# Reading an Interface: A Minibinder on a Streptococcal DUF600 Protein

Let's begin with the surface that the binder covers. The target is a DUF600 domain-containing protein from Streptococcus, and the sequence shown may be one domain of it. The covered face is a patchwork: helices, strand edges and loops, with many acidic side chains, a few basic ones, and greasy patches between them. The binder is a minibinder of 82 residues. Every structure and every outcome here is computed, not measured, so any binding effect awaits an experiment.

Here is the target sequence: MCVEEMLNNIHKQIISASSEYVNHLAEYIYIYYVSERHLLSFDVFYKINNIYVERGEINRALSNNEYVNESSDKQCLLLDDCLSKIEEIRKYYVNLGEKPHTECFLVYDVLNDKLIVTYNYNARYETRPDDVHMTPEEEFDKWFSKVKSQGL

And here is the starting binder: MNEEEIEKAIEQLEKLLEEAKSGRINVNQKDIRQAEAAFARLKRPDAKHPSFKVLFDEGDPDFWDFLIRLLEALIARLEEER

Folding the sequences together gives this model.
Amino acid sequence: MCVEEMLNNIHKQIISASSEYVNHLAEYIYIYYVSERHLLSFDVFYKINNIYVERGEINRALSNNEYVNESSDKQCLLLDDCLSKIEEIRKYYVNLGEKPHTECFLVYDVLNDKLIVTYNYNARYETRPDDVHMTPEEEFDKWFSKVKSQGL
Amino acid sequence: MNEEEIEKAIEQLEKLLEEAKSGRINVNQKDIRQAEAAFARLKRPDAKHPSFKVLFDEGDPDFWDFLIRLLEALIARLEEER
């Protein structure tokens, strides 16, 4: 299995888990993940019923007859599952002796079955200057705000 | 998180930061998991698992430099919510 095929397979598994979490009600699934030497990170937000919501705010976008269990336990199961898959990607690169990407943006259009993937190879969280405070959560929140304001 | 919970999280992270800077022998994986959980409660008070995971590597000096920078960033983020 080549790297591209492995990435496609695991990214589809991450998207599938993220879609199952919202009972397949999403129109779009937006995922940001980080995989650096000492740091893994995963988070997701959705477009559901034309409303942009983070994983803990799903019910704000649902109609009266729709329900998603957004409890801490369900969110932890999603996070654990996806972080484990991201770690598998990194291990696969290392086993092949290839340089892994360190961050990735996934945008999945559910209706059209179209996935857009953006990679970065710089370890920006581990190599930032000491006077720059940055976390993956802050980058994710910035992305969510941008997409929400622009309707992307 | 209310103001009291934010203050407790900051105190917990500051204690871990001081230990990481001066006494690395007292910092273990459990301490890091607790710091991760404290930060996760920023968005959800009942959260048990953050959206990130620190890959503990006691024998790597670069790990300790990273942990210090991460803890400082987490504290700064919590202070913004005060």

In the starting model, the binder's loop after helix 2 runs along the target's acidic helices near Cys76 and Glu137. Its short strand, around Lys53, pairs with the target strand at Leu40. Its helix 3 lays Phe63 and Phe66 on target His38, while Asp60 and Asp62 face target Arg37. Each step below starts from the best design so far.

## Step 1

Our first mutations all fall in the binder's loop: arginine 44 to tyrosine, aspartate 46 to asparagine, and lysine 48 to proline. The new design is superior by the score, and it becomes the best design so far.

Before the change, Arg44 hydrogen-bonds to the backbone of target Gly56 and Glu70 and lies against Gln75. Tyr44 rests on target Arg55 instead. Asp46 gives up a backbone hydrogen bond to target Ser72, and neither Asn46 nor Pro48 makes a steady contact. Nearby, binder His49 picks up a hydrogen bond to Arg55 and leans on Ser72 and Gln75, while Lys43 loses its salt bridge with Glu137. With contacts both won and lost, the model doesn't tell us which mutation helps.

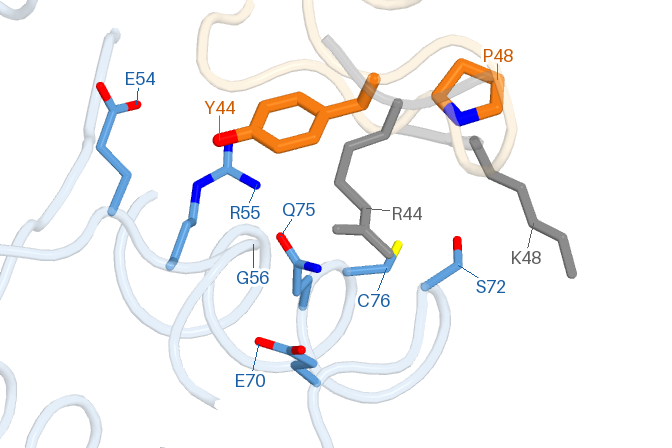
Close-up of arginine 44 to tyrosine and lysine 48 to proline, old side chains in gray, new ones in orange, and target residues including Arg55, Gly56, Ser72 and Gln75 in blue. Throughout, dashed lines are the polar contacts of just the one model drawn; the text follows the consensus of the predictions, so the two can differ.

## Step 2

Now aspartate 60 goes to leucine, in the loop before helix 3, and alanine 76 goes to glutamine, on that helix. This pair is expected to hurt binding badly, so the best design so far stays as it is.

Asp60 holds target Arg37 in a salt bridge and hydrogen-bonds to His38. Leu60 only grazes both. Gln76 still sits against target His133, as Ala76 does. Further along, binder Arg69 loses its salt bridge with target Asp130. A likely reason for the drop is that leucine, having no charge, cannot answer Arg37, though the glutamine may contribute too.

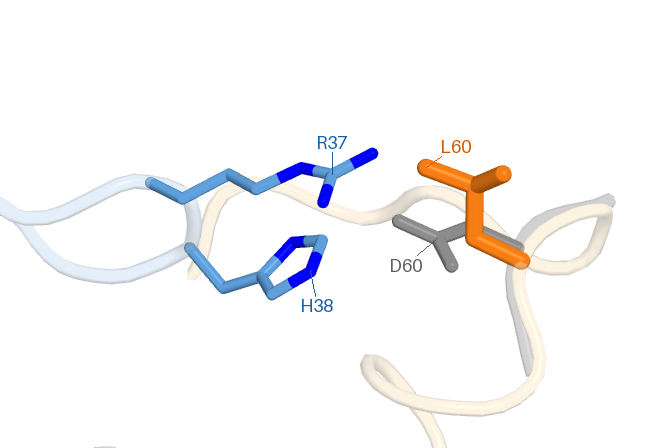
Close-up of aspartate 60 to leucine, with target residues Arg37 and His38.

## Step 3

Next come lysine 53 to glutamine, on the binder's strand, and glutamate 72 to leucine, on helix 3. By the score there is nearly nothing between this design and its parent, and the best design so far is kept.

The strand pairing survives: residue 53 still shares a backbone-to-backbone hydrogen bond with target Leu40. Gln53 also reaches target Leu83. Glu72 was only brushing target His133, and Leu72 finds no steady partner. Since that pairing runs through the backbone, it probably tolerates a change of side chain.

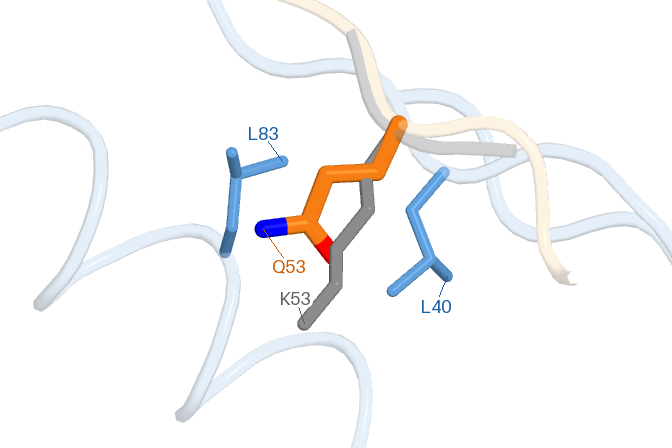
Close-up of lysine 53 to glutamine, with target residues Leu40 and Leu83.

## Step 4

Position 53 comes up again, this time as lysine to tyrosine, together with aspartate 57 to tyrosine in the loop that follows the strand. The result is expected to be a much weaker binder, and the mutations are dropped.

In the parent, Lys53 pairs with target Leu40 through its backbone, and Asp57 sits at the fringe of target His38. For the new design, the model can't place the binder with any confidence, so there are no new contacts to read. We can't say which tyrosine is at fault, or why.

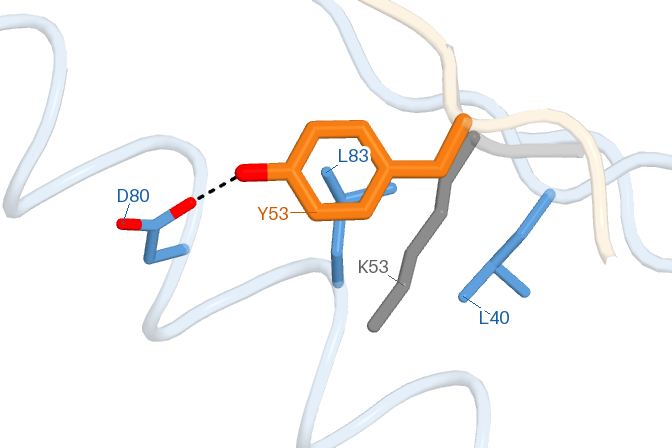
Close-up of lysine 53 to tyrosine, with target residues Leu40, Asp80 and Leu83.

## Step 5

Here we have three mutations on helix 3: phenylalanine 63 to leucine, glutamate 72 to lysine, and leucine 74 to glutamate. The triple mutant is far inferior by the score, and the best design so far stands.

Phe63 lies on target His38. Glu72 and Leu74 are marginal, just within reach of target His133 and Thr135. Once more the binder has no trustworthy placement after the change. Losing the aromatic ring over His38 may matter, but the contacts can't separate that from the other two mutations.

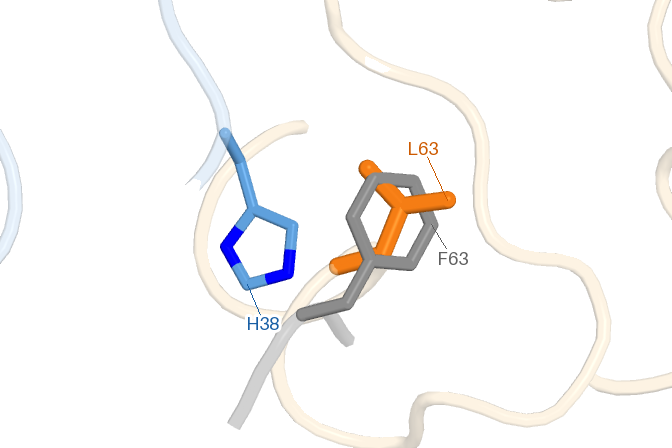
Close-up of phenylalanine 63 to leucine, with target residue His38.

## Step 6

Two charged residues of helix 3 change now, aspartate 62 to threonine and arginine 77 to tyrosine. Together they are expected to weaken binding by a wide margin, and neither is carried forward.

Asp62 makes a salt bridge with target Arg37, which Thr62 hardly reaches. Arg77 makes a salt bridge with target Glu137 and lies along Glu138; Tyr77 keeps only the contact with Glu138. Elsewhere Tyr44 gains a hydrogen bond to target Asp43, and Lys43 loses its salt bridge with Glu54. The simplest inference is that both mutations remove a charge that had an opposite charge to meet.

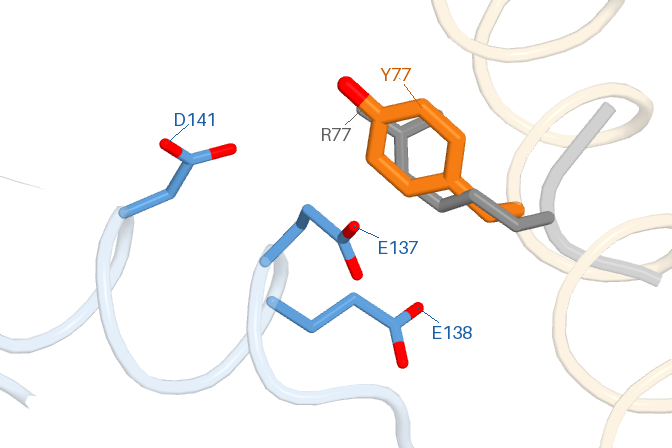
Close-up of arginine 77 to tyrosine, with target residues Glu137, Glu138 and Asp141.

## Step 7

We stay on helix 3 with phenylalanine 63 to methionine and arginine 69 to tyrosine. This design, too, is predicted to bind far less well, so we go back to its parent.

Met63 still touches target His38, as Phe63 does. The larger change in contacts is at position 69. Arg69 hydrogen-bonds to the backbone of target Arg128 and pairs with the charge of Asp130. Tyr69 rests on Arg128 and His133 but has no salt bridge. Losing a positive charge beside Asp130 is a plausible cause, though the methionine isn't cleared.

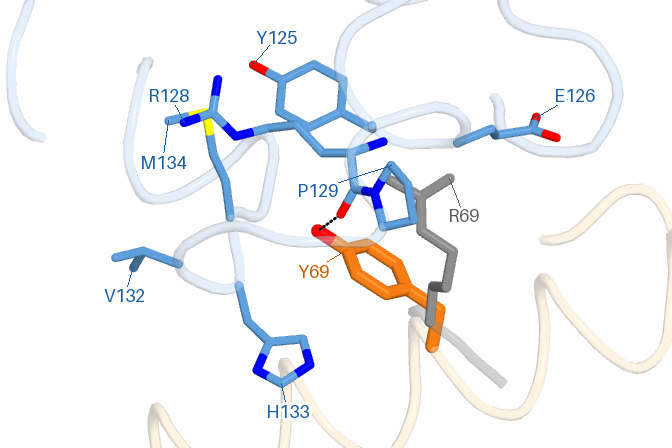
Close-up of arginine 69 to tyrosine, with target residues including Glu126, Arg128, Val132 and His133.

## Step 8

This step replaces two alanines: alanine 47 to arginine in the loop, and alanine 73 to leucine on helix 3. The double mutant is expected to be a stronger binder, and it becomes the best design so far.

Ala47 merely sits against target Ser72. Arg47 forms salt bridges with target Asp43, Glu54 and Asp141, hydrogen-bonds to the backbone of Glu137, and lies on Phe140, despite having the like charge of Arg55 close by. Leu73 extends the old contact with His133 to Val132 and Met134. The whole pose shifts, and Lys43 gives up its salt bridges with Glu54 and Asp141. It seems reasonable that a positive side chain suits this acidic pocket, with the leucine perhaps adding greasy contact.

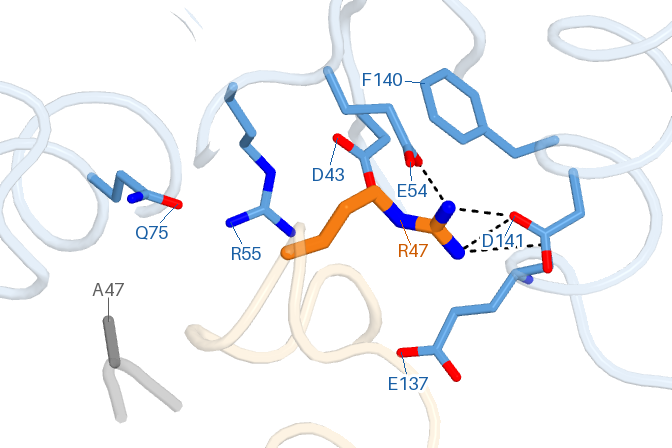
Close-up of alanine 47 to arginine, the old binder laid onto the new pose, with target residues including Asp43, Glu54, Glu137 and Asp141.

## Step 9

Position 47 changes again, arginine to phenylalanine, along with lysine 53 to leucine on the strand. By the score the pair is inferior, and the best design so far keeps its arginine and its lysine.

Phe47 turns to target Ser72 and Cys76, and all the salt bridges of Arg47 go. Lys43 recovers its own with Glu54 and Asp141, while Tyr44 moves from Glu137 and Asp141 back to Arg55. Leu53 keeps the strand pairing and adds contact with target Leu83. An uncharged ring probably can't replace what arginine offers those acids.

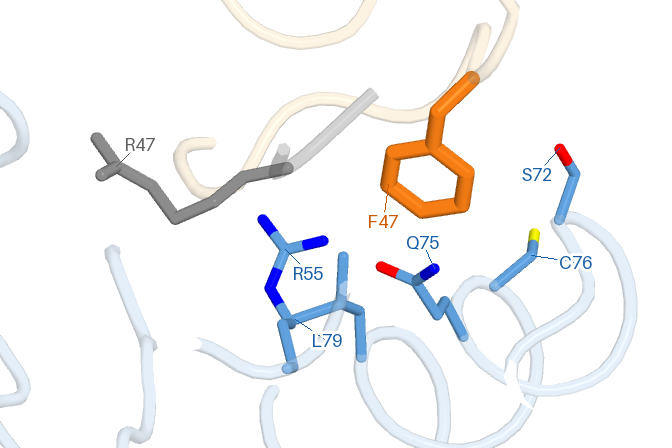
Close-up of arginine 47 to phenylalanine, the old binder laid onto the new pose, with target residues including Ser72, Gln75 and Cys76.

## Step 10

What if the charge stays? Arginine 47 goes to lysine, and leucine 73 goes to phenylalanine. The prediction is a much weaker binder, and both mutations are set aside.

Lys47 keeps the salt bridges with target Asp43, Glu54 and Asp141, but loses the hydrogen bond to the backbone of Glu137 and the contact with Phe140. Phe73 holds everything Leu73 touched and adds Thr135. Binder Asn46 also loses its backbone pairing with target Gly56. These contacts don't account for so large a drop, and we can't tell which mutation drives it.

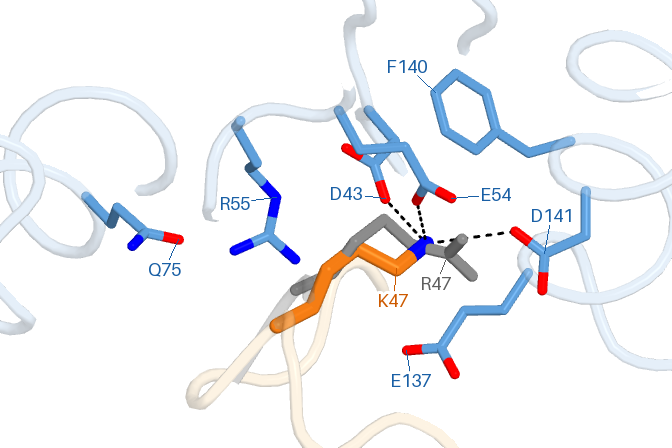
Close-up of arginine 47 to lysine, with target residues including Asp43, Glu54, Glu137, Phe140 and Asp141.

## Step 11

Three mutations arrive together: alanine 40 to glycine on helix 2, valine 54 to methionine on the strand, and phenylalanine 66 to valine on helix 3. They are expected to hurt a great deal, and the best design so far is unchanged.

Ala40 and Val54 are peripheral, and their replacements stay so. Phe66, by contrast, covers target His38, Leu39, Glu126 and Val132. Val66 keeps Glu126 and touches Pro129, but leaves the rest. Valine is probably too small to fill the space of the ring, although the other mutations share the test.

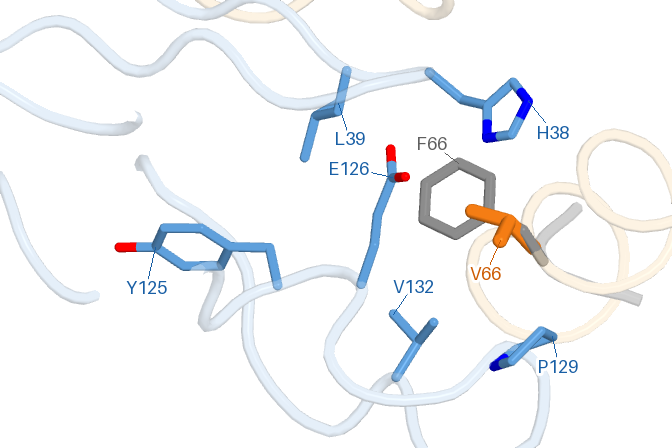
Close-up of phenylalanine 66 to valine, with target residues including His38, Leu39, Glu126 and Val132.

## Step 12

The same phenylalanine 66 now goes to lysine, with arginine 33 to glutamine on helix 2. This design is far inferior by the score, and Phe66 stays.

Lys66 does find partners: a salt bridge with target Glu126 and a hydrogen bond to His38. It gives up Leu39 and Val132, and binder Leu55 loses Leu39 as well. Arg33 was only near target Asp80, and Gln33 has no steady contact. It may be that one new salt bridge doesn't repay the loss of greasy contact.

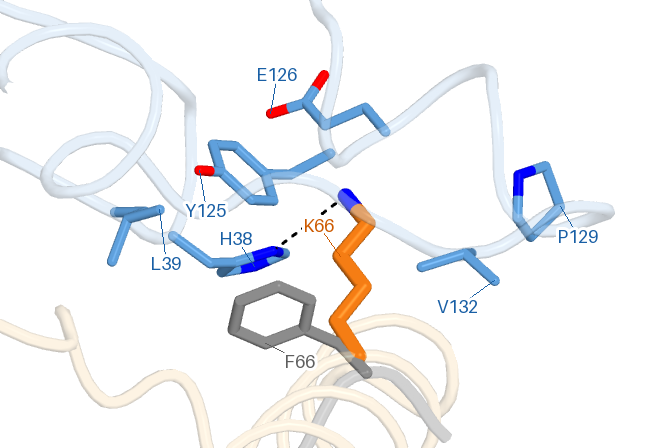
Close-up of phenylalanine 66 to lysine, with target residues including His38, Leu39, Glu126 and Val132.

## Step 13

Here proline 48 goes to tyrosine in the loop, and leucine 70 to threonine on helix 3. The double mutant is expected to bind much more weakly, and the best design so far carries on without it.

Tyr48 gains a contact with target Ser72. Leu70 rests on target Val132, and Thr70 makes no steady contact at all. In the loop, Tyr44 leaves Asp141, while Asn46 and Arg47 both draw back from Glu54. Threonine, smaller and more polar, is likely a poor match for Val132, but the tyrosine may also be disturbing the loop.

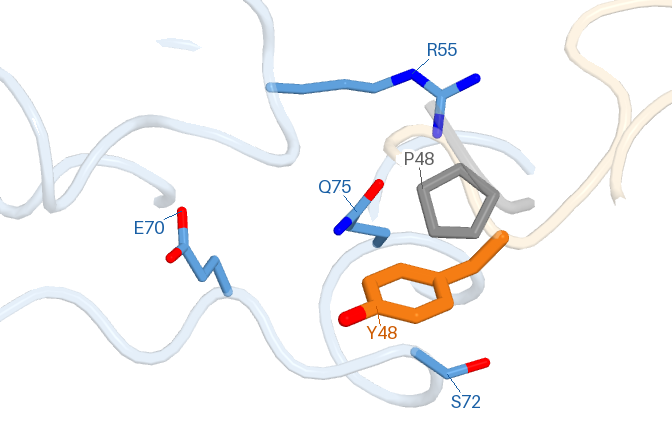
Close-up of proline 48 to tyrosine, with target residues Arg55, Glu70, Ser72 and Gln75.

## Step 14

Two aromatic residues are replaced: histidine 49 to asparagine in the loop, and phenylalanine 52 to methionine at the strand. The outcome is superior by the score, and this becomes the best design so far.

His49 lies against target Gln75, Cys76 and Leu79. Asn49 keeps only Cys76 of these, but gains a hydrogen bond to Ser72, and its backbone still bonds to Arg55. Met52 stays on target Leu39 and Glu137 and trades Ser41 for Thr135. Next to it, the backbone of Ser51 now hydrogen-bonds to Glu137. A small polar side chain may suit Ser72 well, but the gain can't be assigned to either mutation alone.

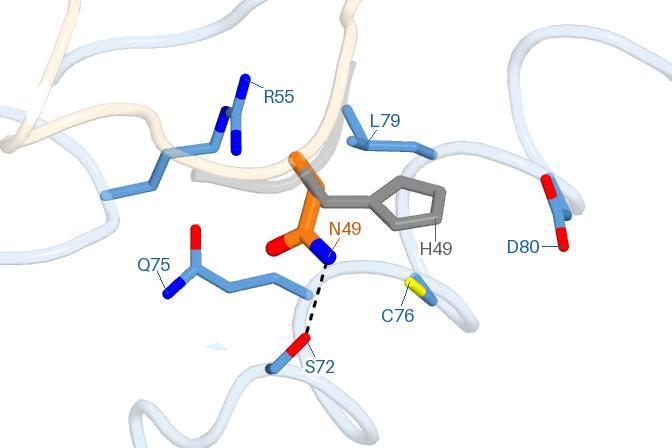
Close-up of histidine 49 to asparagine, with target residues including Arg55, Ser72, Gln75 and Cys76.

## Step 15

Arginine 47 goes to valine, and arginine 69 goes to lysine. This pair is expected to be a weaker binder, plainly though not drastically, and both arginines remain.

Val47 settles on target Ser72 and Gln75, without any of the salt bridges to Asp43, Glu54 and Asp141. Lys43 takes up the last two again. Lys69 still lies along target Asp130 and Val132, but loses the hydrogen bond to the backbone of Asp130. The likeliest reason is the missing charge at position 47, with position 69 as a possible partner in the loss.

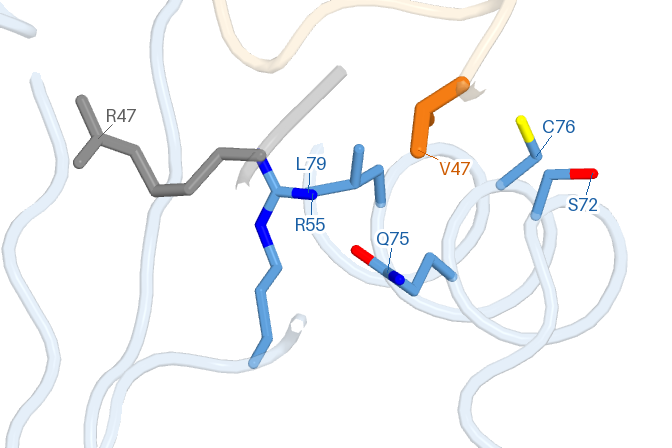
Close-up of arginine 47 to valine, the old binder laid onto the new pose, with target residues including Arg55, Ser72 and Gln75.

## Step 16

Two tyrosines come in, asparagine 46 to tyrosine in the loop and lysine 53 to tyrosine on the strand. The score barely separates this design from its parent, and the best design so far is retained.

Tyr46 keeps the backbone pairing with target Gly56 and the contacts with Glu54 and Glu57, but loses the hydrogen bond to Glu57. Tyr53 keeps its backbone pairing with Leu40 and adds side-chain contact there, still touching Leu83. Small gains and losses plausibly cancel. Tyrosine 53 is evidently tolerable in this setting, whatever went wrong in step 4.

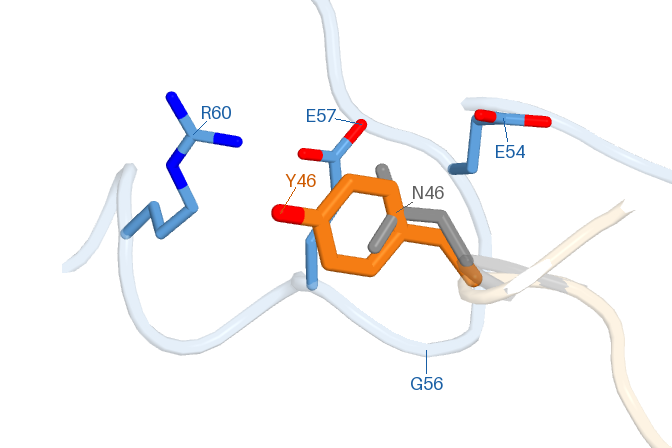
Close-up of asparagine 46 to tyrosine, with target residues Glu54, Gly56, Glu57 and Arg60.

## What this target wants from a binder

The overall best is the design from step 14. It is predicted to be a far stronger binder than the start, and it differs by tyrosine 44, asparagine 46, arginine 47, proline 48, asparagine 49, methionine 52 and leucine 73.

Here is the final binder: MNEEEIEKAIEQLEKLLEEAKSGRINVNQKDIRQAEAAFARLKYPNRPNPSMKVLFDEGDPDFWDFLIRLLELLIARLEEER

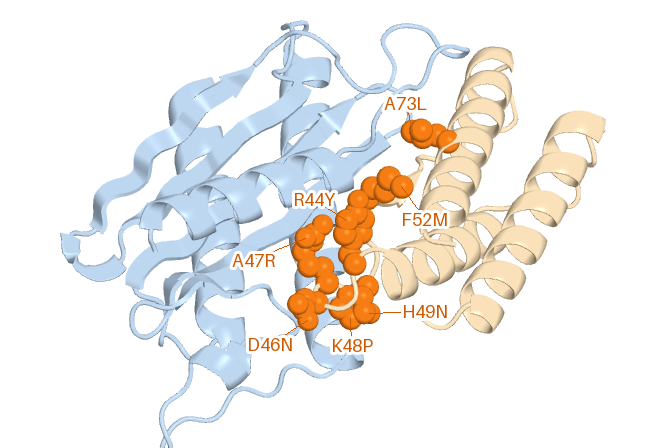
The whole final complex, target in pale blue and binder in pale orange, with the side chains that differ from the start shown as orange spheres.

What do the predictions favor? In the binder's loop, they favor arginine at position 47, facing target Asp43, Glu54 and Asp141. Phenylalanine, valine and lysine there all came with a loss, though always beside a second mutation, so even a lysine that keeps the charge is no safe swap. Asparagine at 49, near target Ser72, arrived in a better design together with methionine 52.

On helix 3, the predictions favor keeping phenylalanine 66 over target His38, Leu39 and Val132: both a smaller and a charged replacement sat in much weaker designs. Phenylalanine 63 on His38 and leucine 70 on Val132 look worth keeping as well, on less certain evidence. Leucine at 73 suits the stretch from Val132 to Met134, and the larger phenylalanine appeared only in a failing pair.

Charge should meet its opposite. Aspartates 60 and 62 face target Arg37, and arginines 69 and 77 face acidic stretches around Asp130 and Glu138. Neutral replacements at these positions always came with a large predicted loss, and lysine at 69 with a smaller one, though never alone.

Position 53 is the forgiving one. Its backbone holds target Leu40, and glutamine or tyrosine can stand in for lysine at little predicted cost, at least in some settings. So the thing to avoid is stripping charge from the salt bridges or bulk from the greasy patch, and the freedom to explore lies where the backbone does the work.